The starting design is an antibody Fv against the bacterial divalent-cation tolerance protein CutA. Its heavy-chain loops lie across strands and neighbouring loops of the target, while its light chain reaches the end of a helix. All structures and binding outcomes here come from computational prediction, and none has been measured.

Target sequence: MSHSTRMLFCTCGDEQEASALAHYLIEEKLAACVNIIPKVQSVYEWNGKVESDTELLLIIKTSKLKLQSLKDAIKQKHSYDSPELISFKIDDGLPEYLSWIEAQTK

Starting design: VH: QVQLVQSGAEVKKPGASVKVSCKAFGYTFTKGGIHWVRQAPGQGLEWVGWINAYSGNTNYAQKFQGRVTMTRDTSISTAYMELSRLRSDDTAVYYCARAPIKSGRFDIWGQGTMVTVSS VL: DIQMTQSPSSVSASVGDRVTIACRASESISTLLNWYQQRPGKAPQLLIYAASRLASGVPSRFSGSGSGTDFTLTINSLQPEDFATYYCQQSYEFSLTFGGGTKLEIK

Backbone model:
Amino acid sequence: MSHSTRMLFCTCGDEQEASALAHYLIEEKLAACVNIIPKVQSVYEWNGKVESDTELLLIIKTSKLKLQSLKDAIKQKHSYDSPELISFKIDDGLPEYLSWIEAQTK
Amino acid sequence: QVQLVQSGAEVKKPGASVKVSCKAFGYTFTKGGIHWVRQAPGQGLEWVGWINAYSGNTNYAQKFQGRVTMTRDTSISTAYMELSRLRSDDTAVYYCARAPIKSGRFDIWGQGTMVTVSS
Amino acid sequence: DIQMTQSPSSVSASVGDRVTIACRASESISTLLNWYQQRPGKAPQLLIYAASRLASGVPSRFSGSGSGTDFTLTINSLQPEDFATYYCQQSYEFSLTFGGGTKLEIK
């Protein structure tokens, strides 16, 4: 039994934005569940220097059906110039949970 | 309310240094960066540089390399810009401005600090 | 550095007019272009970011468009408070750079 479920990582700069995005995605049926990890240290190169910031990480569970609409919503609403939003196929999981993800995103 | 409040006007002689402060209110100071932008009388806006309030890393416009130092004190939510070896064409209003994390738009500006360099 | 060229440098218009201001980047900056309004004696204020997104509290008569190198700011039905100087600014790479400004004057 094949499920077309997706997990996405998205980072945010502040708690209010992370909460607002998570609630919006659920309310609009763009995601089934969003976990918010409240403190992530991000390390990256910026203009030739290693930079570090504290961010929040959203772990978003959705279906392939909603993937493009979810990407569009994040692009429209996210405060970053170049938001991080990357998608992974969910290879396997508990069948009832994967079915629930698809049911919540119809 | 979110705001940036800058130190008062300065009058300096050529060759001196000036240090302008920018205190943040109403948001988490370490979430984002502080940019410094100057405006000579009757002229446009010129970017001077930036500091990441969390890490303390900086980037300066080429024309200011070697003359500007940007610092911050996270315990009092304050950023500083020090400009050395002043000359008359450094006369300008110096603004601090906040950019939200991982963005380059200036959504909150300080009131500006007039720095006058005259002999 | 990425050079930003604004045109015109000044424009005269009447209340109720539609005004368009152009900004050109010396190389592609995707949509990472911001617009600021500066009233005389005041700090600049963010008007538009990401080429077309209105900042909080900005009236809908303002709009922005463009991508790559060519961008426009449009003000529909000018109001008395819109007479100011407008600056574009790229946020694609450091050093961040501004256009030379466009002064919008009452006719």

Binder residues carry H: or L: for the heavy or light chain and are numbered sequentially along each chain. Residues without a prefix belong to CutA.

CDR-H2 faces the acidic pair E51 and D53, hydrogen bonding through H:N52, H:S55 and H:N57. In CDR-H3, H:K102 lies against Y44 and Y80 and forms a salt bridge with E55, while H:G104 and H:R105 hold D81. On the light chain, L:F94 rests on W46 and N47, and L:R53 meets the helix at K75 and Q76. Each variant is built on, and compared with, the best design so far, the incumbent.

The first variant is H:R105L+L:F94L, and its predicted consequence for complex formation is a loss. H:R105 normally bonds to the S79 backbone and pairs with D81, neither of which a leucine side chain can do, and L:L94 offers W46 no aromatic ring. The variant has no reliable placement on the target, and the effects of the two mutations can't be separated.

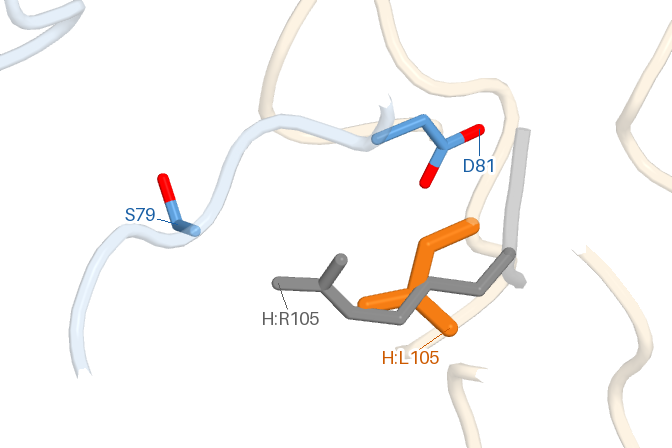
H:R105L overlaid on the earlier pose near target S79 and D81, with the old side chain gray, the new one orange and target residues blue. The close-ups each come from a single predicted structure, whose polar contacts are dashed; the text follows the consensus of the predictions, so the two can differ.

For the L:R53N variant, predicted binding deteriorates. The arginine lies along Q76 and hydrogen bonds to the backbone of K75 and Q76. Asparagine is probably too short to span that gap, though the modelled pose is too uncertain to show it.

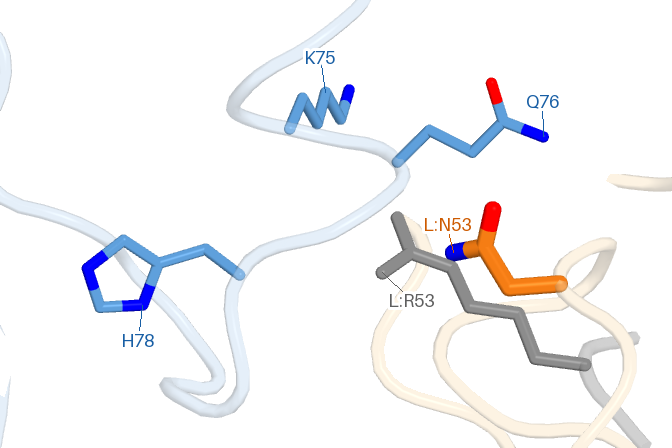
L:R53N beside target K75, Q76 and H78.

The binder with H:G104N is predicted to outbind the incumbent and takes its place. The backbone hydrogen bond to D81 survives, and the new amide adds one to N47, a plausible source of the gain since glycine has no side chain to offer. Meanwhile, H:Y54 eases away from S52, and H:I101 from D53.

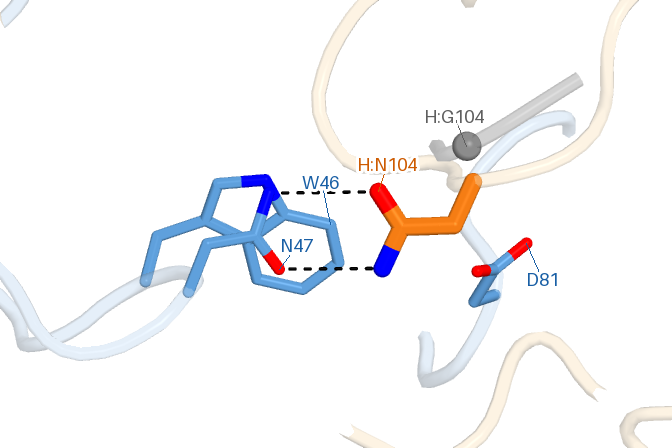
H:G104N among target W46, N47 and D81.

Next is H:K102F+H:R105H, a large predicted regression. Phenylalanine might suit Y44 and Y80, but it can't replace the lysine's salt bridge with E55. Histidine is shorter than arginine and mostly neutral, so it is a poorer partner for D81. Losing charge against acidic residues is a likely cause, but there is no dependable pose, and either mutation could dominate.

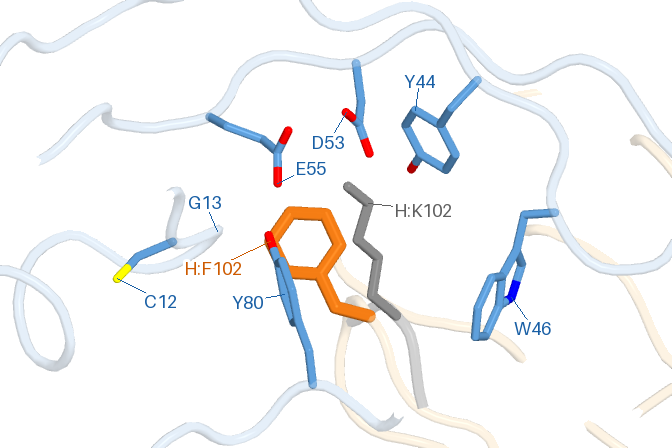
H:K102F overlaid on the earlier pose, with target residues including Y44, E55 and Y80.

With H:N104Y, the computed effect on binding is a loss. Tyrosine replaces the small amide that bonds to N47 with a bulky ring, which may not fit beside W46 and D81. That remains an inference, because this variant doesn't settle convincingly on the target.

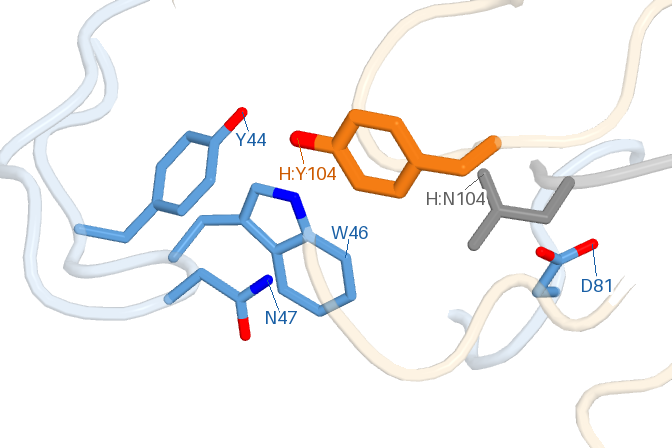
H:N104Y with target Y44, W46, N47 and D81.

For H:Y54N, predicted binding improves greatly, and the mutation joins H:G104N in the incumbent. By this stage the tyrosine only grazes S52, and the asparagine makes no lasting contact at all, so the contacts don't explain the gain. Removing a large, underused ring may let CDR-H2 sit more comfortably.

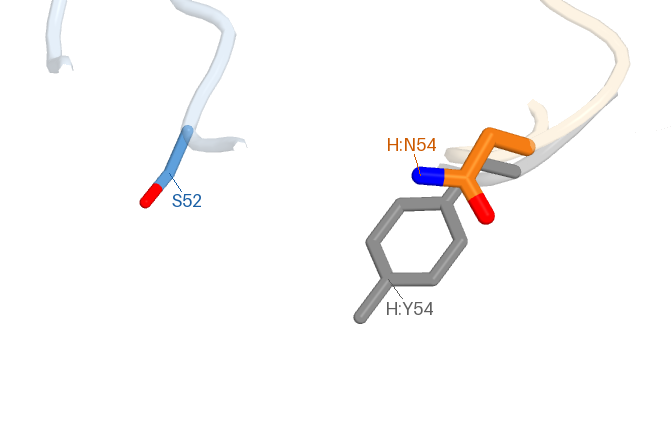
H:Y54N next to target S52.

The binder with H:N52R+H:I101L is expected to outbind the incumbent, and both mutations are carried forward. H:N52 touches and hydrogen bonds to E51, whereas arginine keeps the packing and forms salt bridges with both E51 and D53. H:L101 rests on Y80 as the isoleucine does, and H:K31 regains a bond to the T54 backbone. Charge pairing is the most visible change, but this variant alone can't apportion the credit.

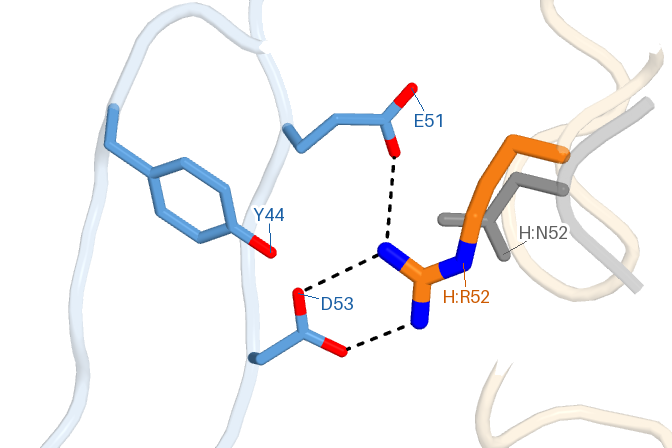
H:N52R with target Y44, E51 and D53.

H:L101V comes out as a predicted regression. Valine still touches Y80, but the bond from H:K31 to the T54 backbone disappears. A shorter side chain may fill this space less well and shift the way the neighbouring loops sit.

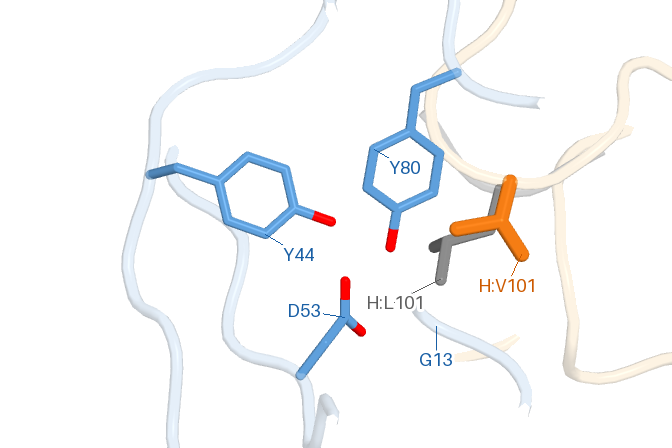
H:L101V among target G13, Y44, D53 and Y80.

L:S91G makes no appreciable difference to modelled complex formation, so the incumbent stays. Serine and glycine both merely brush D81, which suggests that the hydroxyl contributes little. H:W50 picks up contact with W46, to no evident benefit.

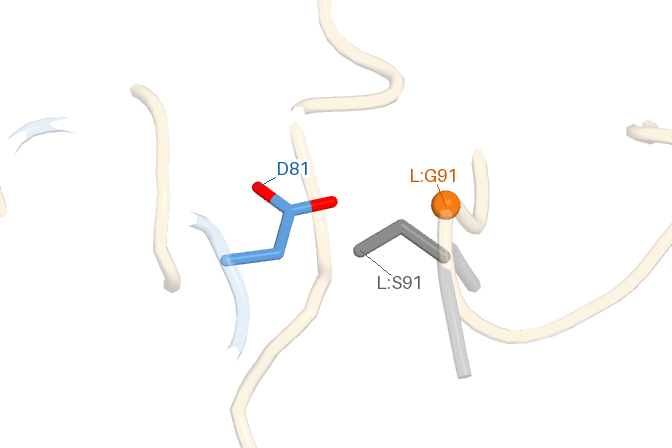
L:S91G beside target D81.

For the H:R105Q variant, predicted binding deteriorates sharply. In this incumbent the arginine bonds to the S79 backbone without its earlier salt bridge to D81, and glutamine keeps that bond. The changes appear elsewhere: L:R53 loses its bond to the Q76 backbone and its packing against K77, while H:K31 and H:L101 gain contacts with D53. The local contacts don't account for so large a drop, but the charge near D81 may help position the whole Fv.

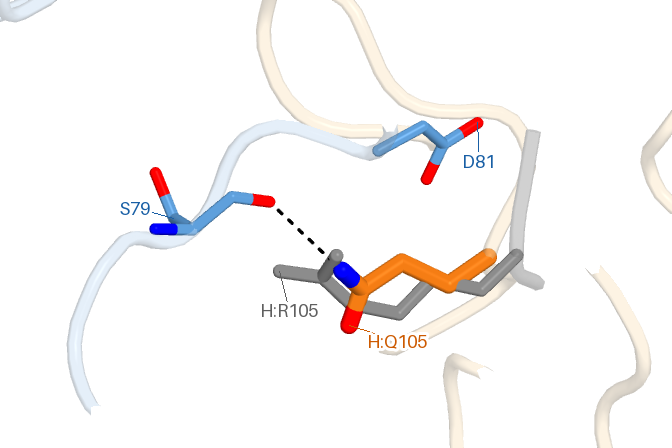
H:R105Q with target S79 and D81.

The binder with L:R53N, now built on the current incumbent, again underperforms in the prediction. Here the arginine bonds to the backbone of K75, Q76, K77 and H78 and lies against Q76 and K77, while asparagine hardly reaches Q76. The end of a helix exposes backbone carbonyls, which would explain a preference for a long, positively charged hydrogen bond donor.

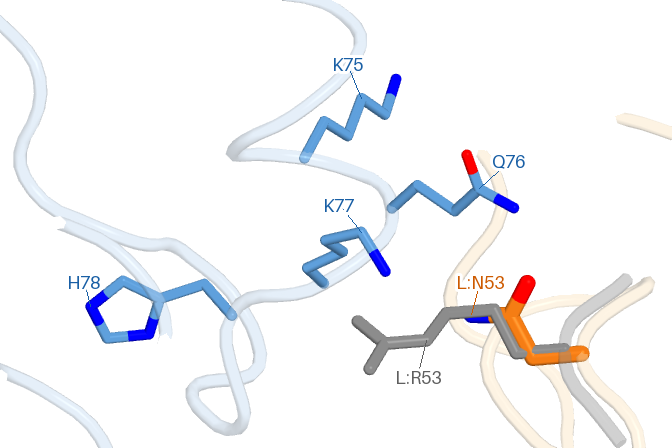
L:R53N alongside target K75, Q76, K77 and H78.

H:N57K+H:N104H is a steep computed step back. H:N57 touches K49 and bonds to E51 and the V50 backbone, while H:N104 now leans on W46 as well as bonding to N47 and D81. Lysine could be repelled by K49, and histidine could be too bulky, as suspected for tyrosine. With no trustworthy pose and two simultaneous changes, neither idea is established.

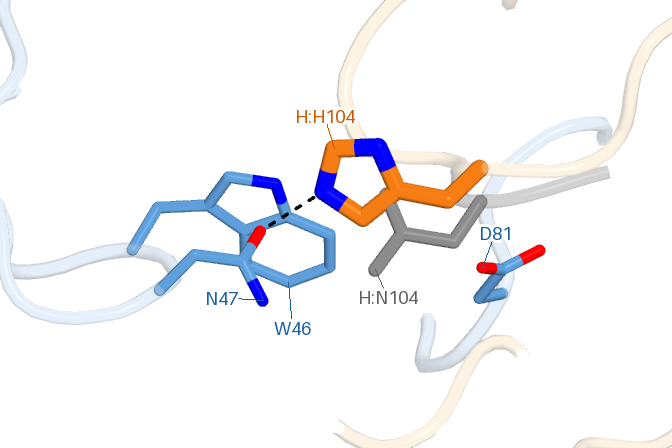
H:N104H among target W46, N47 and D81.

The predicted consequence of H:N59L+H:K102V is a heavy loss of binding. Leucine can't reproduce the hydrogen bond from H:N59 to the N47 backbone. Valine lacks both the lysine's reach along Y44 and Y80 and its charge for E55. The variant's position on CutA is uncertain, and although both replacements of H:K102 fare badly, each comes with a second mutation.

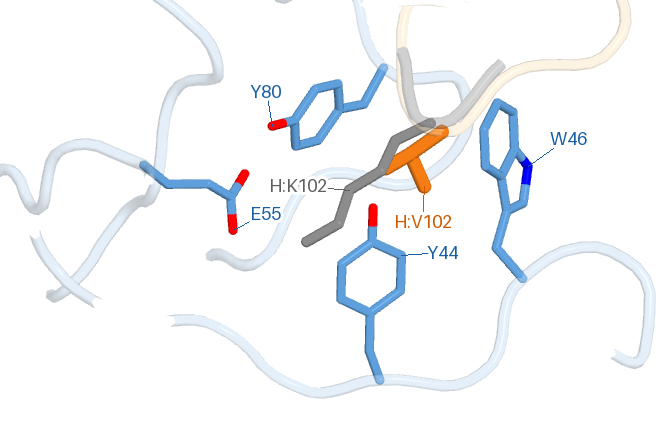
H:K102V with target Y44, W46, E55 and Y80.

For H:R52Y, binding is expected to weaken. Tyrosine lies against E51 and D53 and hydrogen bonds to D53, and H:N54 gains a bond to the S52 backbone. However, the salt bridges are gone, and H:N104 comes off W46. Neutral contacts apparently don't make up for a positive charge at this acidic pair.

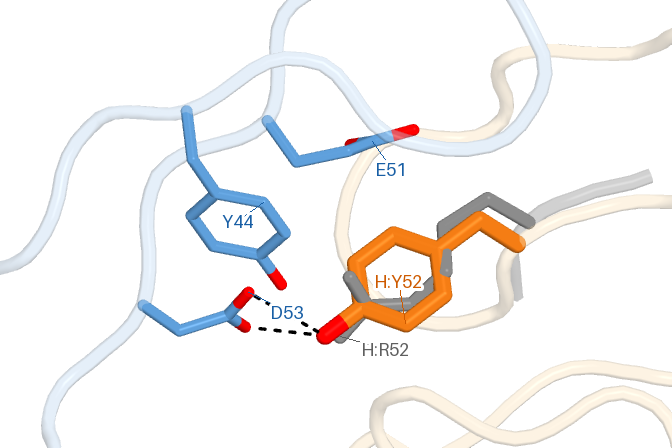
H:R52Y near target Y44, E51 and D53.

The binder with H:S103K+L:F94N is predicted to underperform the incumbent by a wide margin. The serine only skims W46, S79 and D81, whereas lysine bonds to S79 and lies against S79 and Y80. L:N94 keeps the phenylalanine's contact with N47 and adds a bond to the G48 backbone. Elsewhere, H:L101 reaches D53 and H:N104 bonds to W46, while H:W50 leaves K49. These changes are mostly gains and don't explain the drop. The cost may lie in burying a lysine or in losing an aromatic ring, and this variant can't tell the two apart.

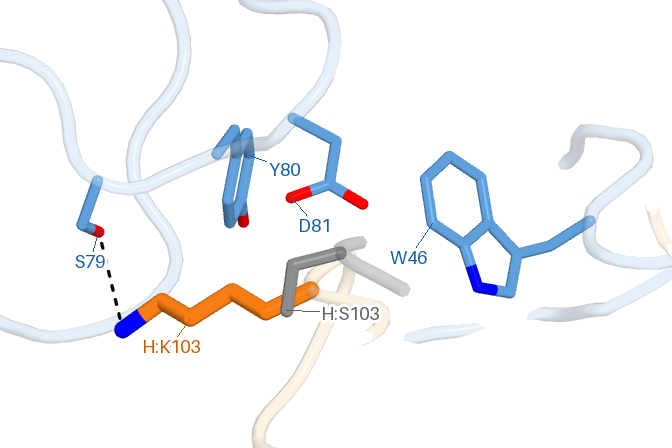
H:S103K among target W46, S79, Y80 and D81.

L:S91H is a modelled regression from the incumbent. Histidine makes a hydrogen bond to D81 that serine doesn't, but L:L32 loses its packing against D81, as does L:R53 against K77. Since glycine is tolerated here, the likely trouble is bulk, with the new bond coming at the expense of the surrounding fit.

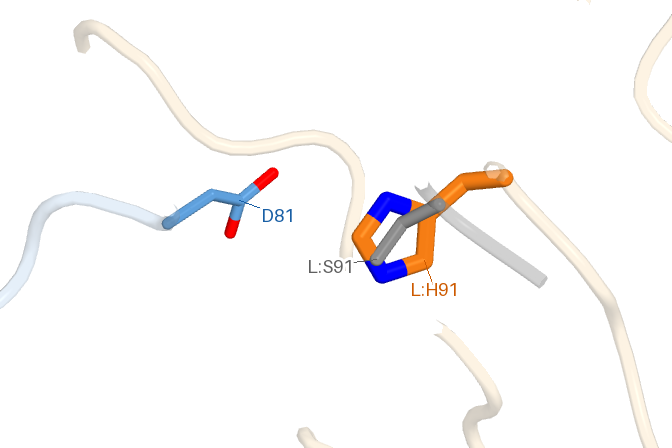
L:S91H beside target D81.

With H:R52L, the predicted consequence for complex formation is a large loss. Leucine still touches E51 but forms neither salt bridge. H:W50 shifts from K49 to W46, and H:N104 no longer leans on W46. The drop is steeper than with tyrosine, perhaps because leucine can't even offer the acidic pair a hydrogen bond.

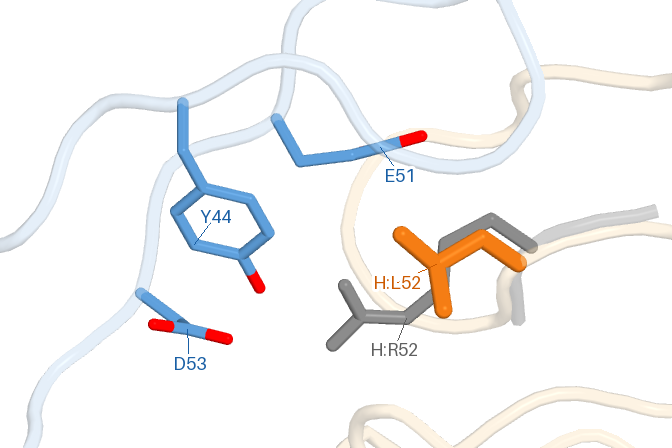
H:R52L with target Y44, E51 and D53.

For the H:N57T+L:R53K variant, computed binding deteriorates badly. Threonine stays against K49 but gives up the asparagine's bonds to E51 and the V50 backbone. Lysine holds on to K75 and Q76 but lacks the arginine's contacts with K77 and H78, hinting that the broad guanidinium group matters as well as the charge. H:W50, H:N59 and H:N104 also lose contacts with K49, N47 and W46, respectively. Either mutation, or both, could be responsible.

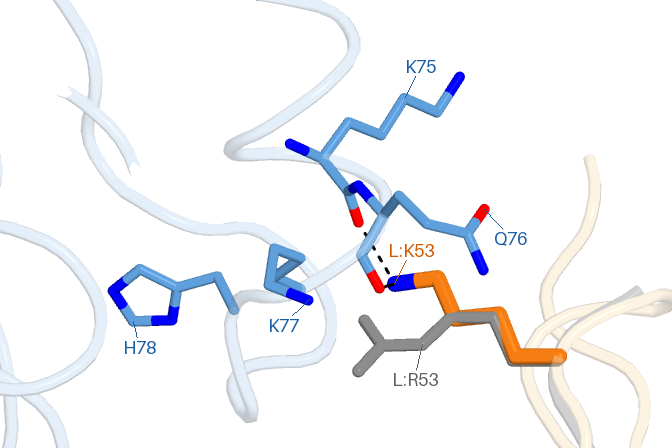
L:R53K alongside target K75, Q76, K77 and H78.

The best design overall is H:N52R+H:Y54N+H:I101L+H:G104N. It is predicted to bind far better than the starting design, with moderate confidence in the modelled interface.

Final design: VH: QVQLVQSGAEVKKPGASVKVSCKAFGYTFTKGGIHWVRQAPGQGLEWVGWIRANSGNTNYAQKFQGRVTMTRDTSISTAYMELSRLRSDDTAVYYCARAPLKSNRFDIWGQGTMVTVSS VL: DIQMTQSPSSVSASVGDRVTIACRASESISTLLNWYQQRPGKAPQLLIYAASRLASGVPSRFSGSGSGTDFTLTINSLQPEDFATYYCQQSYEFSLTFGGGTKLEIK

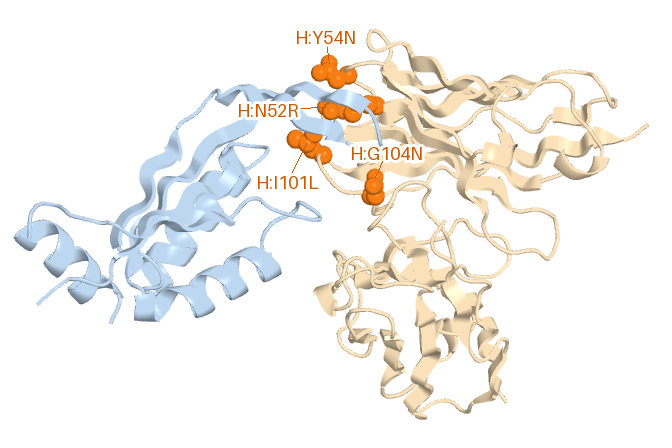
The whole final complex, with CutA pale blue, the binder pale orange and the side chains that differ from the start as orange spheres.

Against this face of CutA, the predictions favor long, positively charged side chains where there are acidic groups or backbone carbonyls to receive them. Single mutations support H:R52 at E51 and D53, L:R53 at the helix end from K75 to H78, and H:R105 near S79 and D81. H:K102, lying along Y44 and Y80 to reach E55, also looks important, though that evidence comes only from paired mutations.

Around those charges, the predictions favor compact amides: H:N104 at N47, H:N54 in place of a ring that hardly meets the target, and probably H:N57 and H:N59 along the stretch from N47 to E51. Against Y80, H:L101 does better than valine, and H:W50 and L:F94 supply aromatic packing near N47 in the best design. Avoid neutralizing the three arginines or putting bulky residues at H:104 or L:91. An extra hydrogen bond is no guarantee of progress either, since several variants gain one and are still predicted to bind less well.